# Shaping a nanobody against a fungal WXG100 protein

The target is a WXG100 family type VII secretion target from an unclassified Pseudogymnoascus, possibly one domain of it.

Target sequence: MHFTKTLAVLALSLLAIAAPTPSDTDMTKLASSVSVNTATLRDLQQRLYDAQGQITVILENVIGTSNAVVGQWSGAAAESFKNTLNQYQSDQTRAIEDLVVLAKAVGESADSYKNEESANREIWG

Starting nanobody: QVQLVESGGGLVQPGGSLRLSCAASGFTLNRLIMSWVRQAPGEGFEWVSSIFSSGSTEDGDSAKGRFTTSRDDAKNTLYLQMSNLQPEDTGVYYCATGWAVYPPRRPGSWGQGTQVTVSS

Predicted starting complex, target first:
């Protein structure tokens, strides 16, 4: 079963709903500057992948610096630091991987918008 | 200090197999996304595969059905098992930290690479 027309209308309606709300400027949406389409979704996907990369570098730097110190450090304070560092690594691993999952989902949504755009053109065609 | 060292490359005939290794030090590699990336002569980088902390893998189009990515956590080593190699697979193979699908920003650390040459 294909819900192409309904899904395309809902997707386009969501794009219109996502338009900026009024502020101190004209209440009309004369120049809706933000839309959700294939291009904006691809840009978001790239930004999420870039964020993943930057956090990966940060995590590597923290691990590398900390391991150099931890190898020469002992006692209760060192043990507490090691435990917190281990939790930090686990949290950051999850954050990095969540960003990849988000970016992939955005890419799948971009693919859906591309397909709906093609179907809409055929209907008009 | 985080370091990655690739090995296992070499000359192989078309249809042959190689297993590449990437030994990691300065971090536990199952705490990061790890990727294999390659560069053919005169070309840009191409993502080959990635492995998540869970052990789940994702393969690029060139790797599907022929290459298997795995890791040995006890040895802190990443592997790429390559089979049915073709001349188009010739290039320098790098392991890298992070998700390396899009080249304008290269995440993480990279090794120096290992040369794979497939020729008859």
């Amino acid at each position: 079963m294909h819900f192409t027309k309904t899904l395309a209308v809902l997707a386009l309606s969501l794009l219109a709903i996502a338009a900026p709300t009024p502020s101190d400027t004209d209440m009309t949406k004369l120049a809706s500057s933000v839309s959700v389409n294939t291009a904006t979704l691809r840009d978001l996907q790239q930004r999420l992948y870039d964020a993943q990369g930057q956090i990966t570098v940060i995590l590597e730097n923290v691990i590398g610096t900390s391991n150099a110190v931890v190898g020469q450090w002992s006692g209760a304070a060192a043990e507490s630091f090691k435990n917190t560092l281990n939790q930090y690594q686990s949290d950051q691993t999850r954050a990095i991987e969540d960003l990849v999952v988000l970016a992939k989902a955005v890419g799948e949504s971009a693919d859906s918008y591309k397909n709906e755009e093609s179907a809409n053109r055929e209907i008009w065609g | 200090q985080v370091q990655l060292v690739e090995s296992g490359g070499g000359l192989v005939q078309p249809g042959g197999s190689l297993r590449l290794s990437c030994a990691a030090s300065g971090f536990t590699l199952n705490r990061l996304i790890m990727s294999w990336v390659r560069q053919a002569p005169g070309e840009g980088f191409e993502w080959v595969s990635s492995i998540f902390s869970s052990g789940s893998t994702e393969d690029g189009d060139s790797a599907k059905g022929r290459f298997t990515t795995s890791r040995d956590d006890a040895k802190n080593t990443l592997y790429l098992q390559m089979s049915n190699l073709q001349p188009e697979d010739t290039g320098v193979y790098y392991c890298a930290t992070g998700w390396a699908v899009y080249p304008p920003r290269r995440p993480g650390s990279w090794g120096q690479g290992t040369q794979v040459t497939v020729s008859s």

The site is helical, mixing hydrophobic target residues such as L59, I96 and V100 with acidic ones such as E60 and E97. All three of the binder's CDR loops reach it. Numbering is sequential along each chain and follows no antibody scheme.

Every structure and outcome here comes from a prediction model, not from an experiment. Each trial alters the best design so far, called the reference, and is compared with it. All substitutions are in the binder.

## Trial 1: F27M, R31Y, G108K

In CDR1, F27 grazes target I63, while R31 hydrogen-bonds to target N86, S90 and T93 and rests against Q89. In CDR3, G108 skims target V57 and E60. How do methionine, tyrosine and lysine fare?

Result: The predicted effect is negative. M27 meets target E60 and Y31 gains target L59 and I63, but the bonds to target N86 and S90 disappear, as does binder S109's bond to target E60. The new packing may not repay those polar losses.

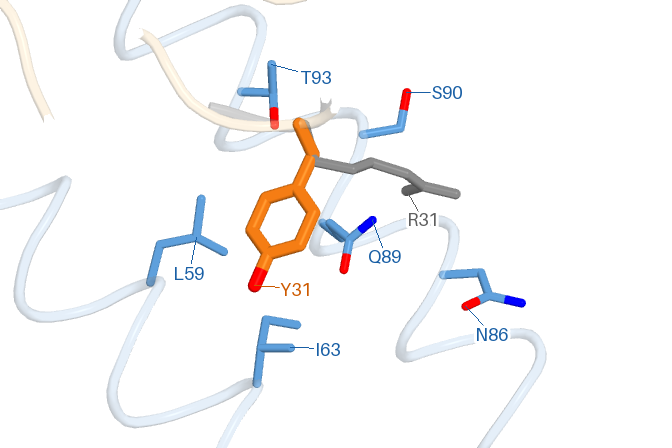
R31Y near target L59, I63, N86 and Q89, with the old side chain gray, the new one orange and target residues blue. Each close-up shows one of several predicted models, with close polar atoms joined by dashes; the text follows the consensus of the predictions, so the two can differ.

## Trial 2: F27Y

F27 makes only glancing contact with target I63. What does adding a hydroxyl do?

Result: Predicted binding is improved, and this becomes the reference. Y27 packs against target L59 and I63 and hydrogen-bonds to target Q89, as binder R31 now does too. Tyrosine probably suits a spot where a hydrophobic patch borders a polar side chain.

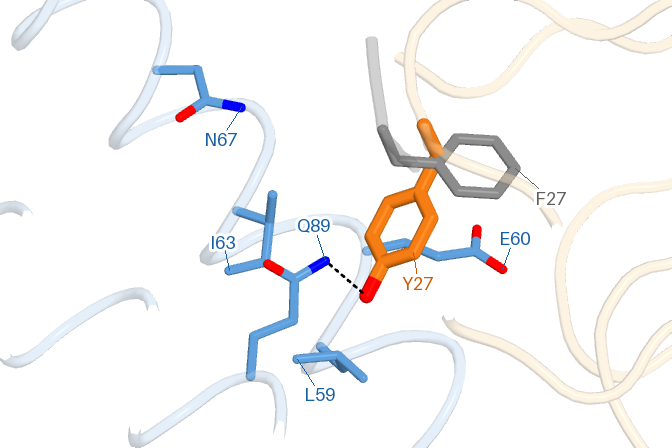
F27Y with target L59, I63 and Q89.

## Trial 3: F52L, S53P, P107F

In CDR2, F52 lies against target E97 and V100, and S53 hydrogen-bonds to target E97. In CDR3, P107 touches target G53. What follows from replacing all three?

Result: The set is predicted to stabilize the complex and is carried forward. L52 keeps its predecessor's contacts, P53 packs against target T93 and E97, and binder S54 takes over the bonding to target E97. F107 spreads across target D50, G53 and Q54, plausibly because glycine leaves room for a ring. No substitution can be credited alone.

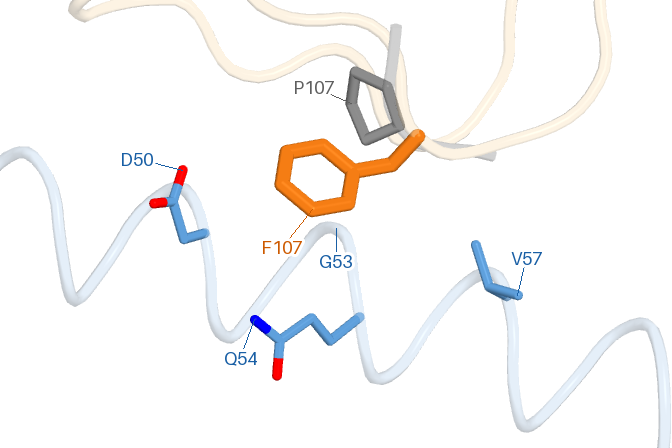
P107F with target D50, G53, Q54 and V57.

## Trial 4: Y27R, S54L, E58L

Y27 contacts target L59, I63 and Q89, S54 bonds to target E97, and E58 in CDR2 forms a salt bridge with target K104. How do an arginine and two leucines compare?

Result: The variant is much less likely to bind, by the model, which cannot place it reliably. Leucine side chains cannot supply either polar interaction, and arginine may fit the hydrophobic patch poorly.

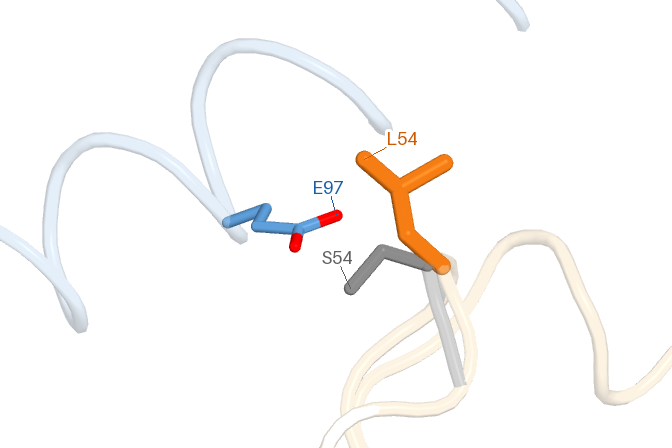
S54L beside target E97, overlaid on the reference pose.

## Trial 5: Y102L, P103D

In CDR3, Y102 lies against target R42, Q45 and Y49, and P103 against target Q46. What do leucine and aspartate bring?

Result: Predicted binding is sharply reduced. L102 reaches only target Q46, D103 finds no lasting partner, and binder R105 loses its salt bridge to target D50. Removing a broad ring and a rigid proline may unsettle the loop.

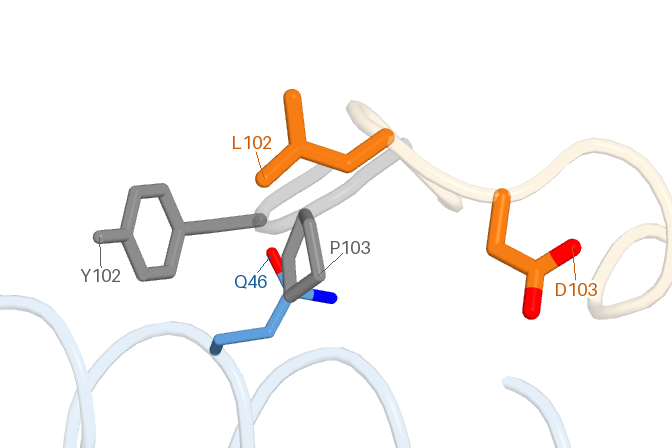
Y102L and P103D near target Q46, with the earlier binder overlaid on the new pose.

## Trial 6: R31F, W99Y

R31 contacts target N86, Q89 and T93, while W99 in CDR3 only brushes target Q52. What happens with phenylalanine and tyrosine?

Result: The pair is computed to be unfavorable. F31 gains target L59 and I63, and Y99 packs against target Y49, Q52 and V100. However, the bond to target N86 goes, and binder I33 leaves target Q52 and V100. As in trial 1, a ring at 31 may be a poor trade, though neither trial isolates it.

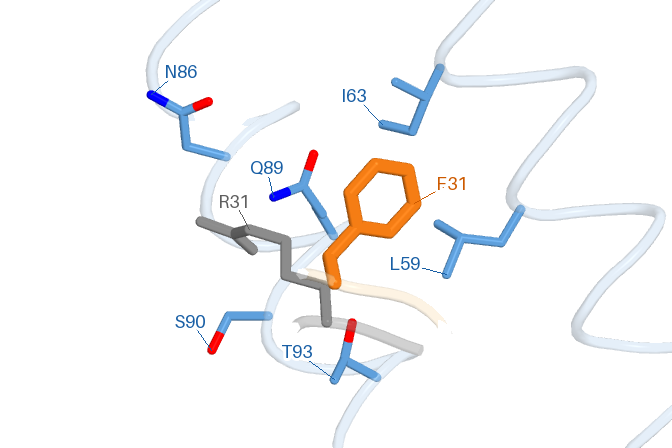
R31F with target L59, I63, N86 and Q89.

## Trial 7: L52I, T97S, Y102E

L52 touches target E97 and V100, T97 in CDR3 bonds to target E60, and Y102 covers target R42, Q45 and Y49. How do two conservative substitutions and a new charge play out?

Result: The predicted effect is strongly negative. S97 keeps its bond, but I52 loses target V100 and E102 merely grazes target Q46. The lost aromatic packing is a likely contributor.

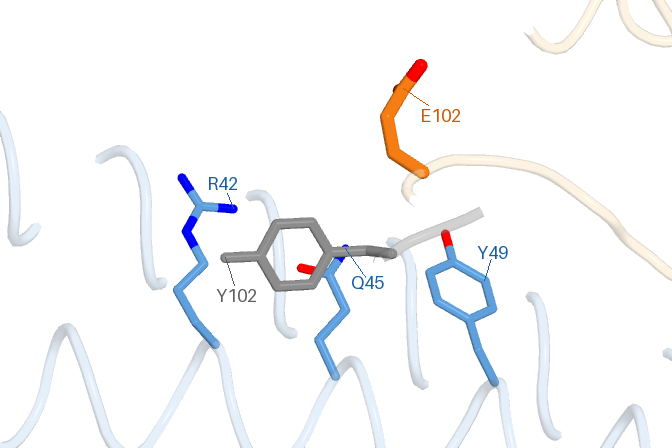
Y102E with target R42, Q45 and Y49.

## Trial 8: V101P, Y102G, F107G

In CDR3, V101 and Y102 both touch target Y49, and F107 covers target D50, G53 and Q54. What do a proline and two glycines do here?

Result: They are predicted to destabilize the complex greatly. P101 still meets target Y49, but G102 has no steady contact and G107 only skims target V57. Removing both rings probably strips away much of the loop's contact surface.

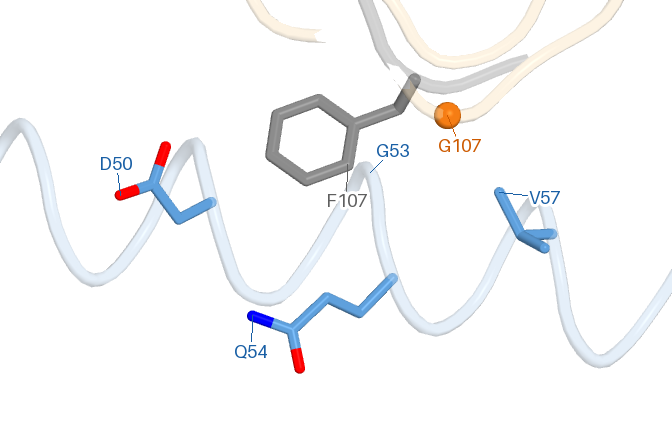
F107G with target D50, G53, Q54 and V57.

## Trial 9: S54R, E58D

S54 bonds to target E97, and E58 pairs with target K104. How do arginine and a shorter acid perform?

Result: Predicted binding is greatly reduced, and no dependable pose emerges. The charges look complementary, but arginine may be too bulky, or aspartate too short.

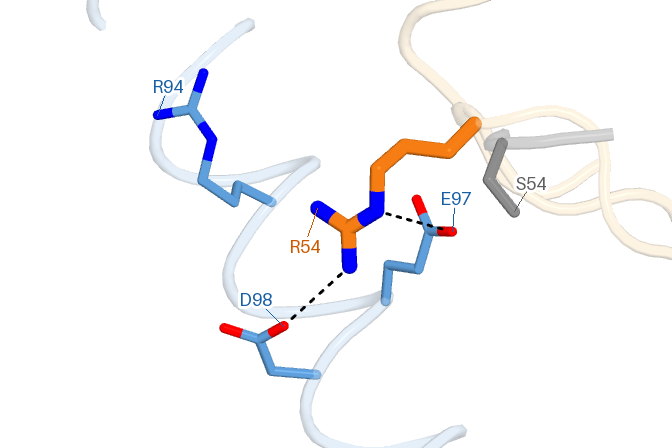
S54R with target R94, E97 and D98.

## Trial 10: S109R

S109 in CDR3 hydrogen-bonds to target E60. What if a positive charge faces that acid?

Result: The substitution is computed to be highly unfavorable, leaving the binder's placement uncertain. A long side chain probably cannot reproduce serine's close-range bond, whatever its charge.

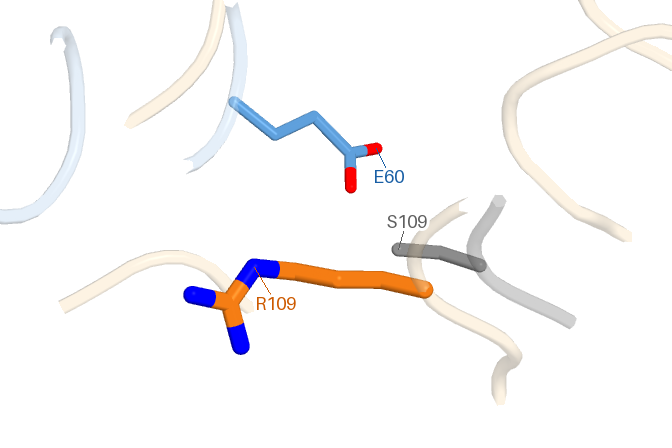
S109R beside target E60.

## Trial 11: L52Q, W99D, Y102F

L52 rests on target E97 and V100, W99 brushes target Q52, and Y102 meets target R42, Q45 and Y49. What comes of two polar replacements and one fewer hydroxyl?

Result: By the model, this design is far less likely to bind, and it has no trustworthy pose. Polar groups near target V100 could be costly, but the effect of Y102F cannot be separated out.

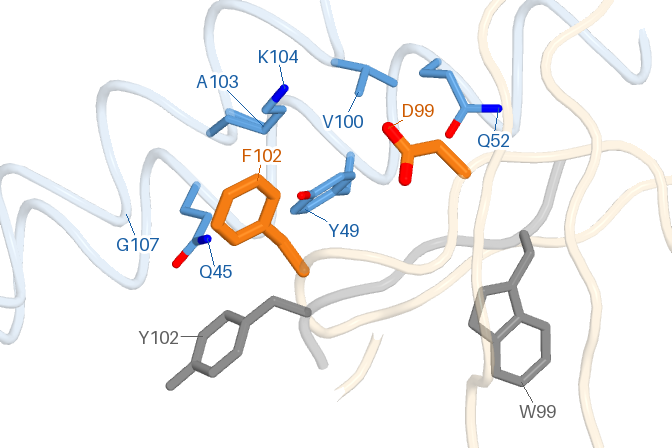
Y102F and W99D near target Q45, Y49, Q52 and V100, overlaid on the reference pose.

## Trial 12: S54T, E58Y

S54 and E58 engage target E97 and K104, respectively. How do threonine and tyrosine behave there?

Result: The predicted effect is heavily negative. The binder adopts a different pose, with both new residues bonding to target E60. These bonds seem a poor replacement for the earlier arrangement.

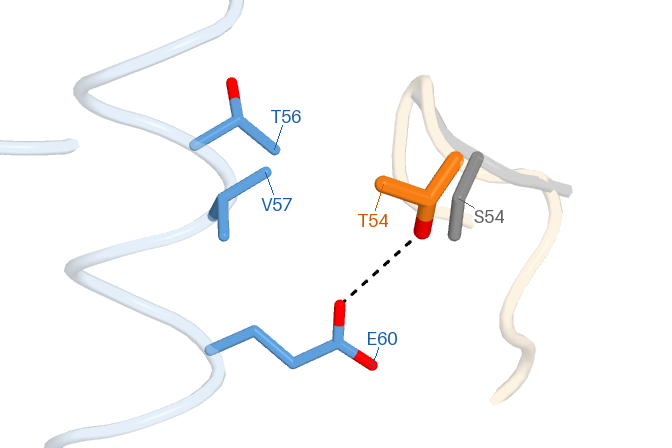
S54T with target T56, V57 and E60, with the earlier binder overlaid on the new pose.

## Trial 13: R31N, P53R, F107Y

R31 contacts target N86, Q89 and T93, P53 sits against target T93 and E97, and F107 covers target D50, G53 and Q54. What does a more polar trio do at these spots overall?

Result: Predicted binding is steeply reduced, with no convincing placement. Asparagine may lack arginine's reach, and R53 may crowd the helix, but the cause is unresolved.

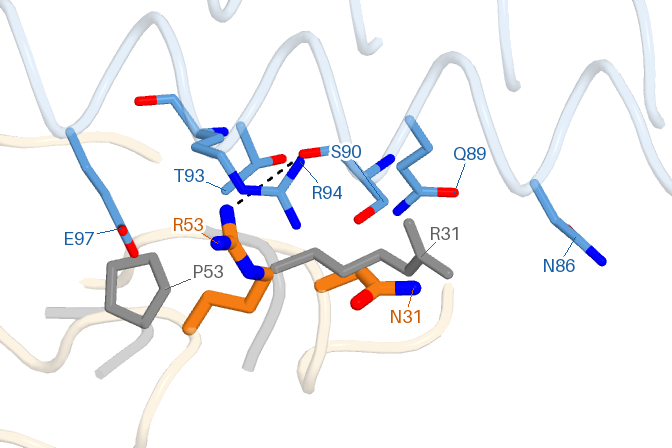
P53R and R31N with target N86, Q89, T93 and E97.

## Trial 14: I33Y, W99F

I33 in CDR1 packs against target Q52, I96 and V100, while W99 has only slight contact with target Q52. What happens when one grows and the other shrinks?

Result: The pair is computed to be favorable and becomes the reference. Y33 keeps target Q52 and V100 but gives up I96, and F99's backbone hydrogen-bonds to target Q52. The smaller ring may make room for the tyrosine, though the contacts do not fully explain the gain.

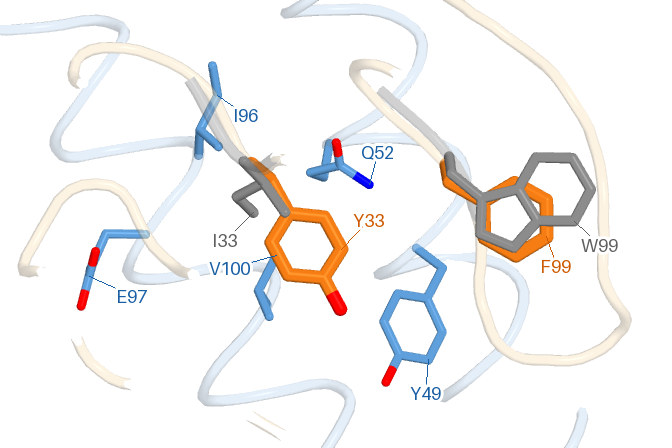
I33Y and W99F with target Y49, Q52, I96 and V100.

## Trial 15: L32I

L32 in CDR1 lightly touches target T56, L59, E60 and I96. Does moving its branch point matter?

Result: This is predicted to destabilize the complex severely, and the model settles on no clear pose. Such light contacts do not explain it; branching nearer the backbone may distort the loop.

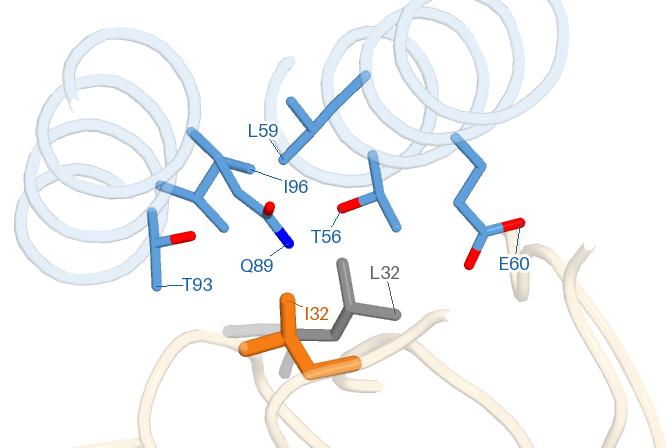
L32I with target T56, L59, E60 and I96.

## Trial 16: V101L

V101 rests against target Y49. What does an extra carbon do?

Result: The variant is much less likely to bind, by the model, and its position is uncertain. Leucine is also hydrophobic, so size or shape is the likelier problem.

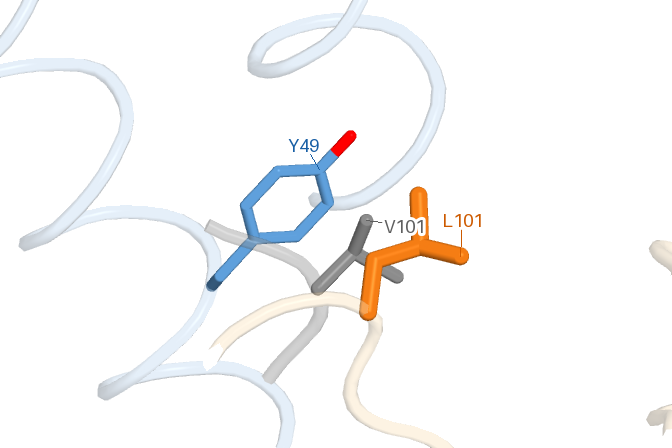
V101L beside target Y49.

## Trial 17: S109A

S109 offers its hydroxyl to target E60. How does alanine compare?

Result: The predicted effect is strongly negative, without a reliable pose. Alanine is small but cannot make the side-chain bond. Together with S109R, this suggests the position needs both compactness and a hydroxyl.

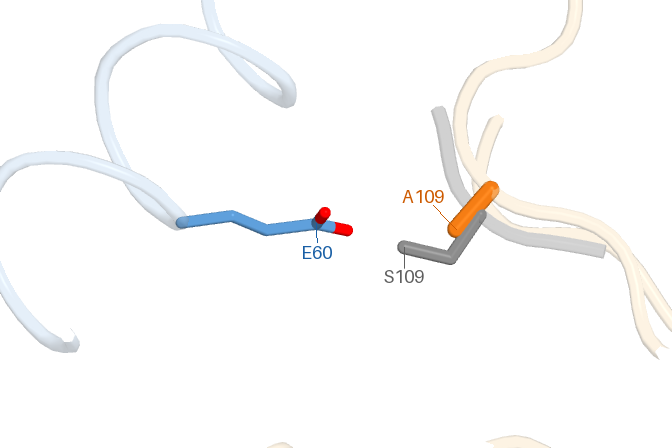
S109A beside target E60, overlaid on the reference pose.

## Trial 18: Y27L, R31N

Y27 packs against target L59 and I63, R31 bonds to target N86 and T93, and both touch target Q89. What do shorter side chains do?

Result: Predicted binding is greatly reduced, and the model cannot dock the variant with confidence. Leucine cannot bond to target Q89 as tyrosine does, and asparagine may fall short of target N86.

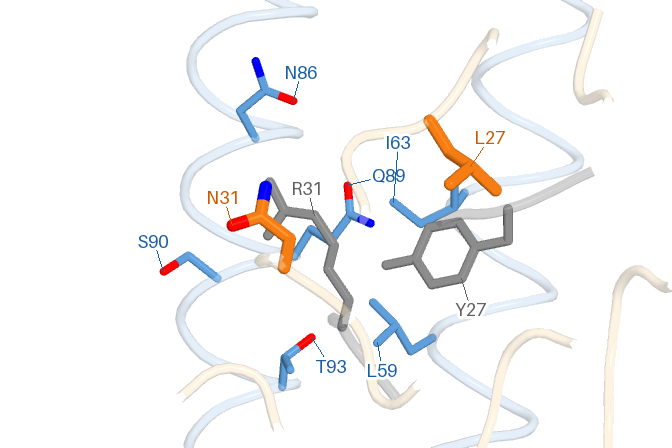
R31N and Y27L with target L59, I63, N86 and Q89.

## The final design

The best design is that of trial 14, carrying F27Y, I33Y, F52L, S53P, W99F and P107F. Its predicted binding is much improved over the start, and its interface is modelled with confidence.

Final nanobody: QVQLVESGGGLVQPGGSLRLSCAASGYTLNRLYMSWVRQAPGEGFEWVSSILPSGSTEDGDSAKGRFTTSRDDAKNTLYLQMSNLQPEDTGVYYCATGFAVYPPRRFGSWGQGTQVTVSS

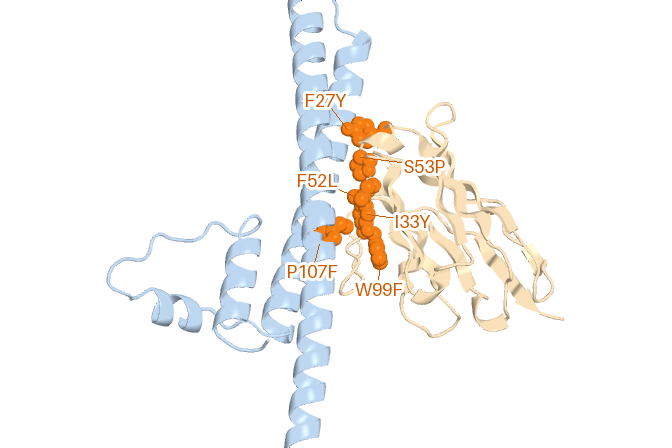
The final complex, with the target pale blue, the binder pale orange and side chains that differ from the start as orange spheres.

## What this target wants

The predictions favor aromatic rings on the helical surface: binder Y27 at target L59, I63 and Q89, Y33 at target Q52 and V100 (paired with F99), Y102 at target R42, Q45 and Y49, and F107 over target G53. Binder L52, P53 and V101 add compact hydrophobic packing.

They also favor small hydroxyl residues facing the acids, with binder S54 at target E97, and T97 and S109 at target E60. Binder arginines supply longer reach, R31 to target N86 and R105 to target D50.

The predictions argue against S109R, S109A and the seemingly mild L32I and V101L, each unfavorable alone. Replacing binder R31, Y102 or the S54 and E58 pair also fares poorly, though only tested in combinations, and E58's salt bridge is absent from the final contacts. Throughout, close fit appears to matter more than opposite charges or added contacts.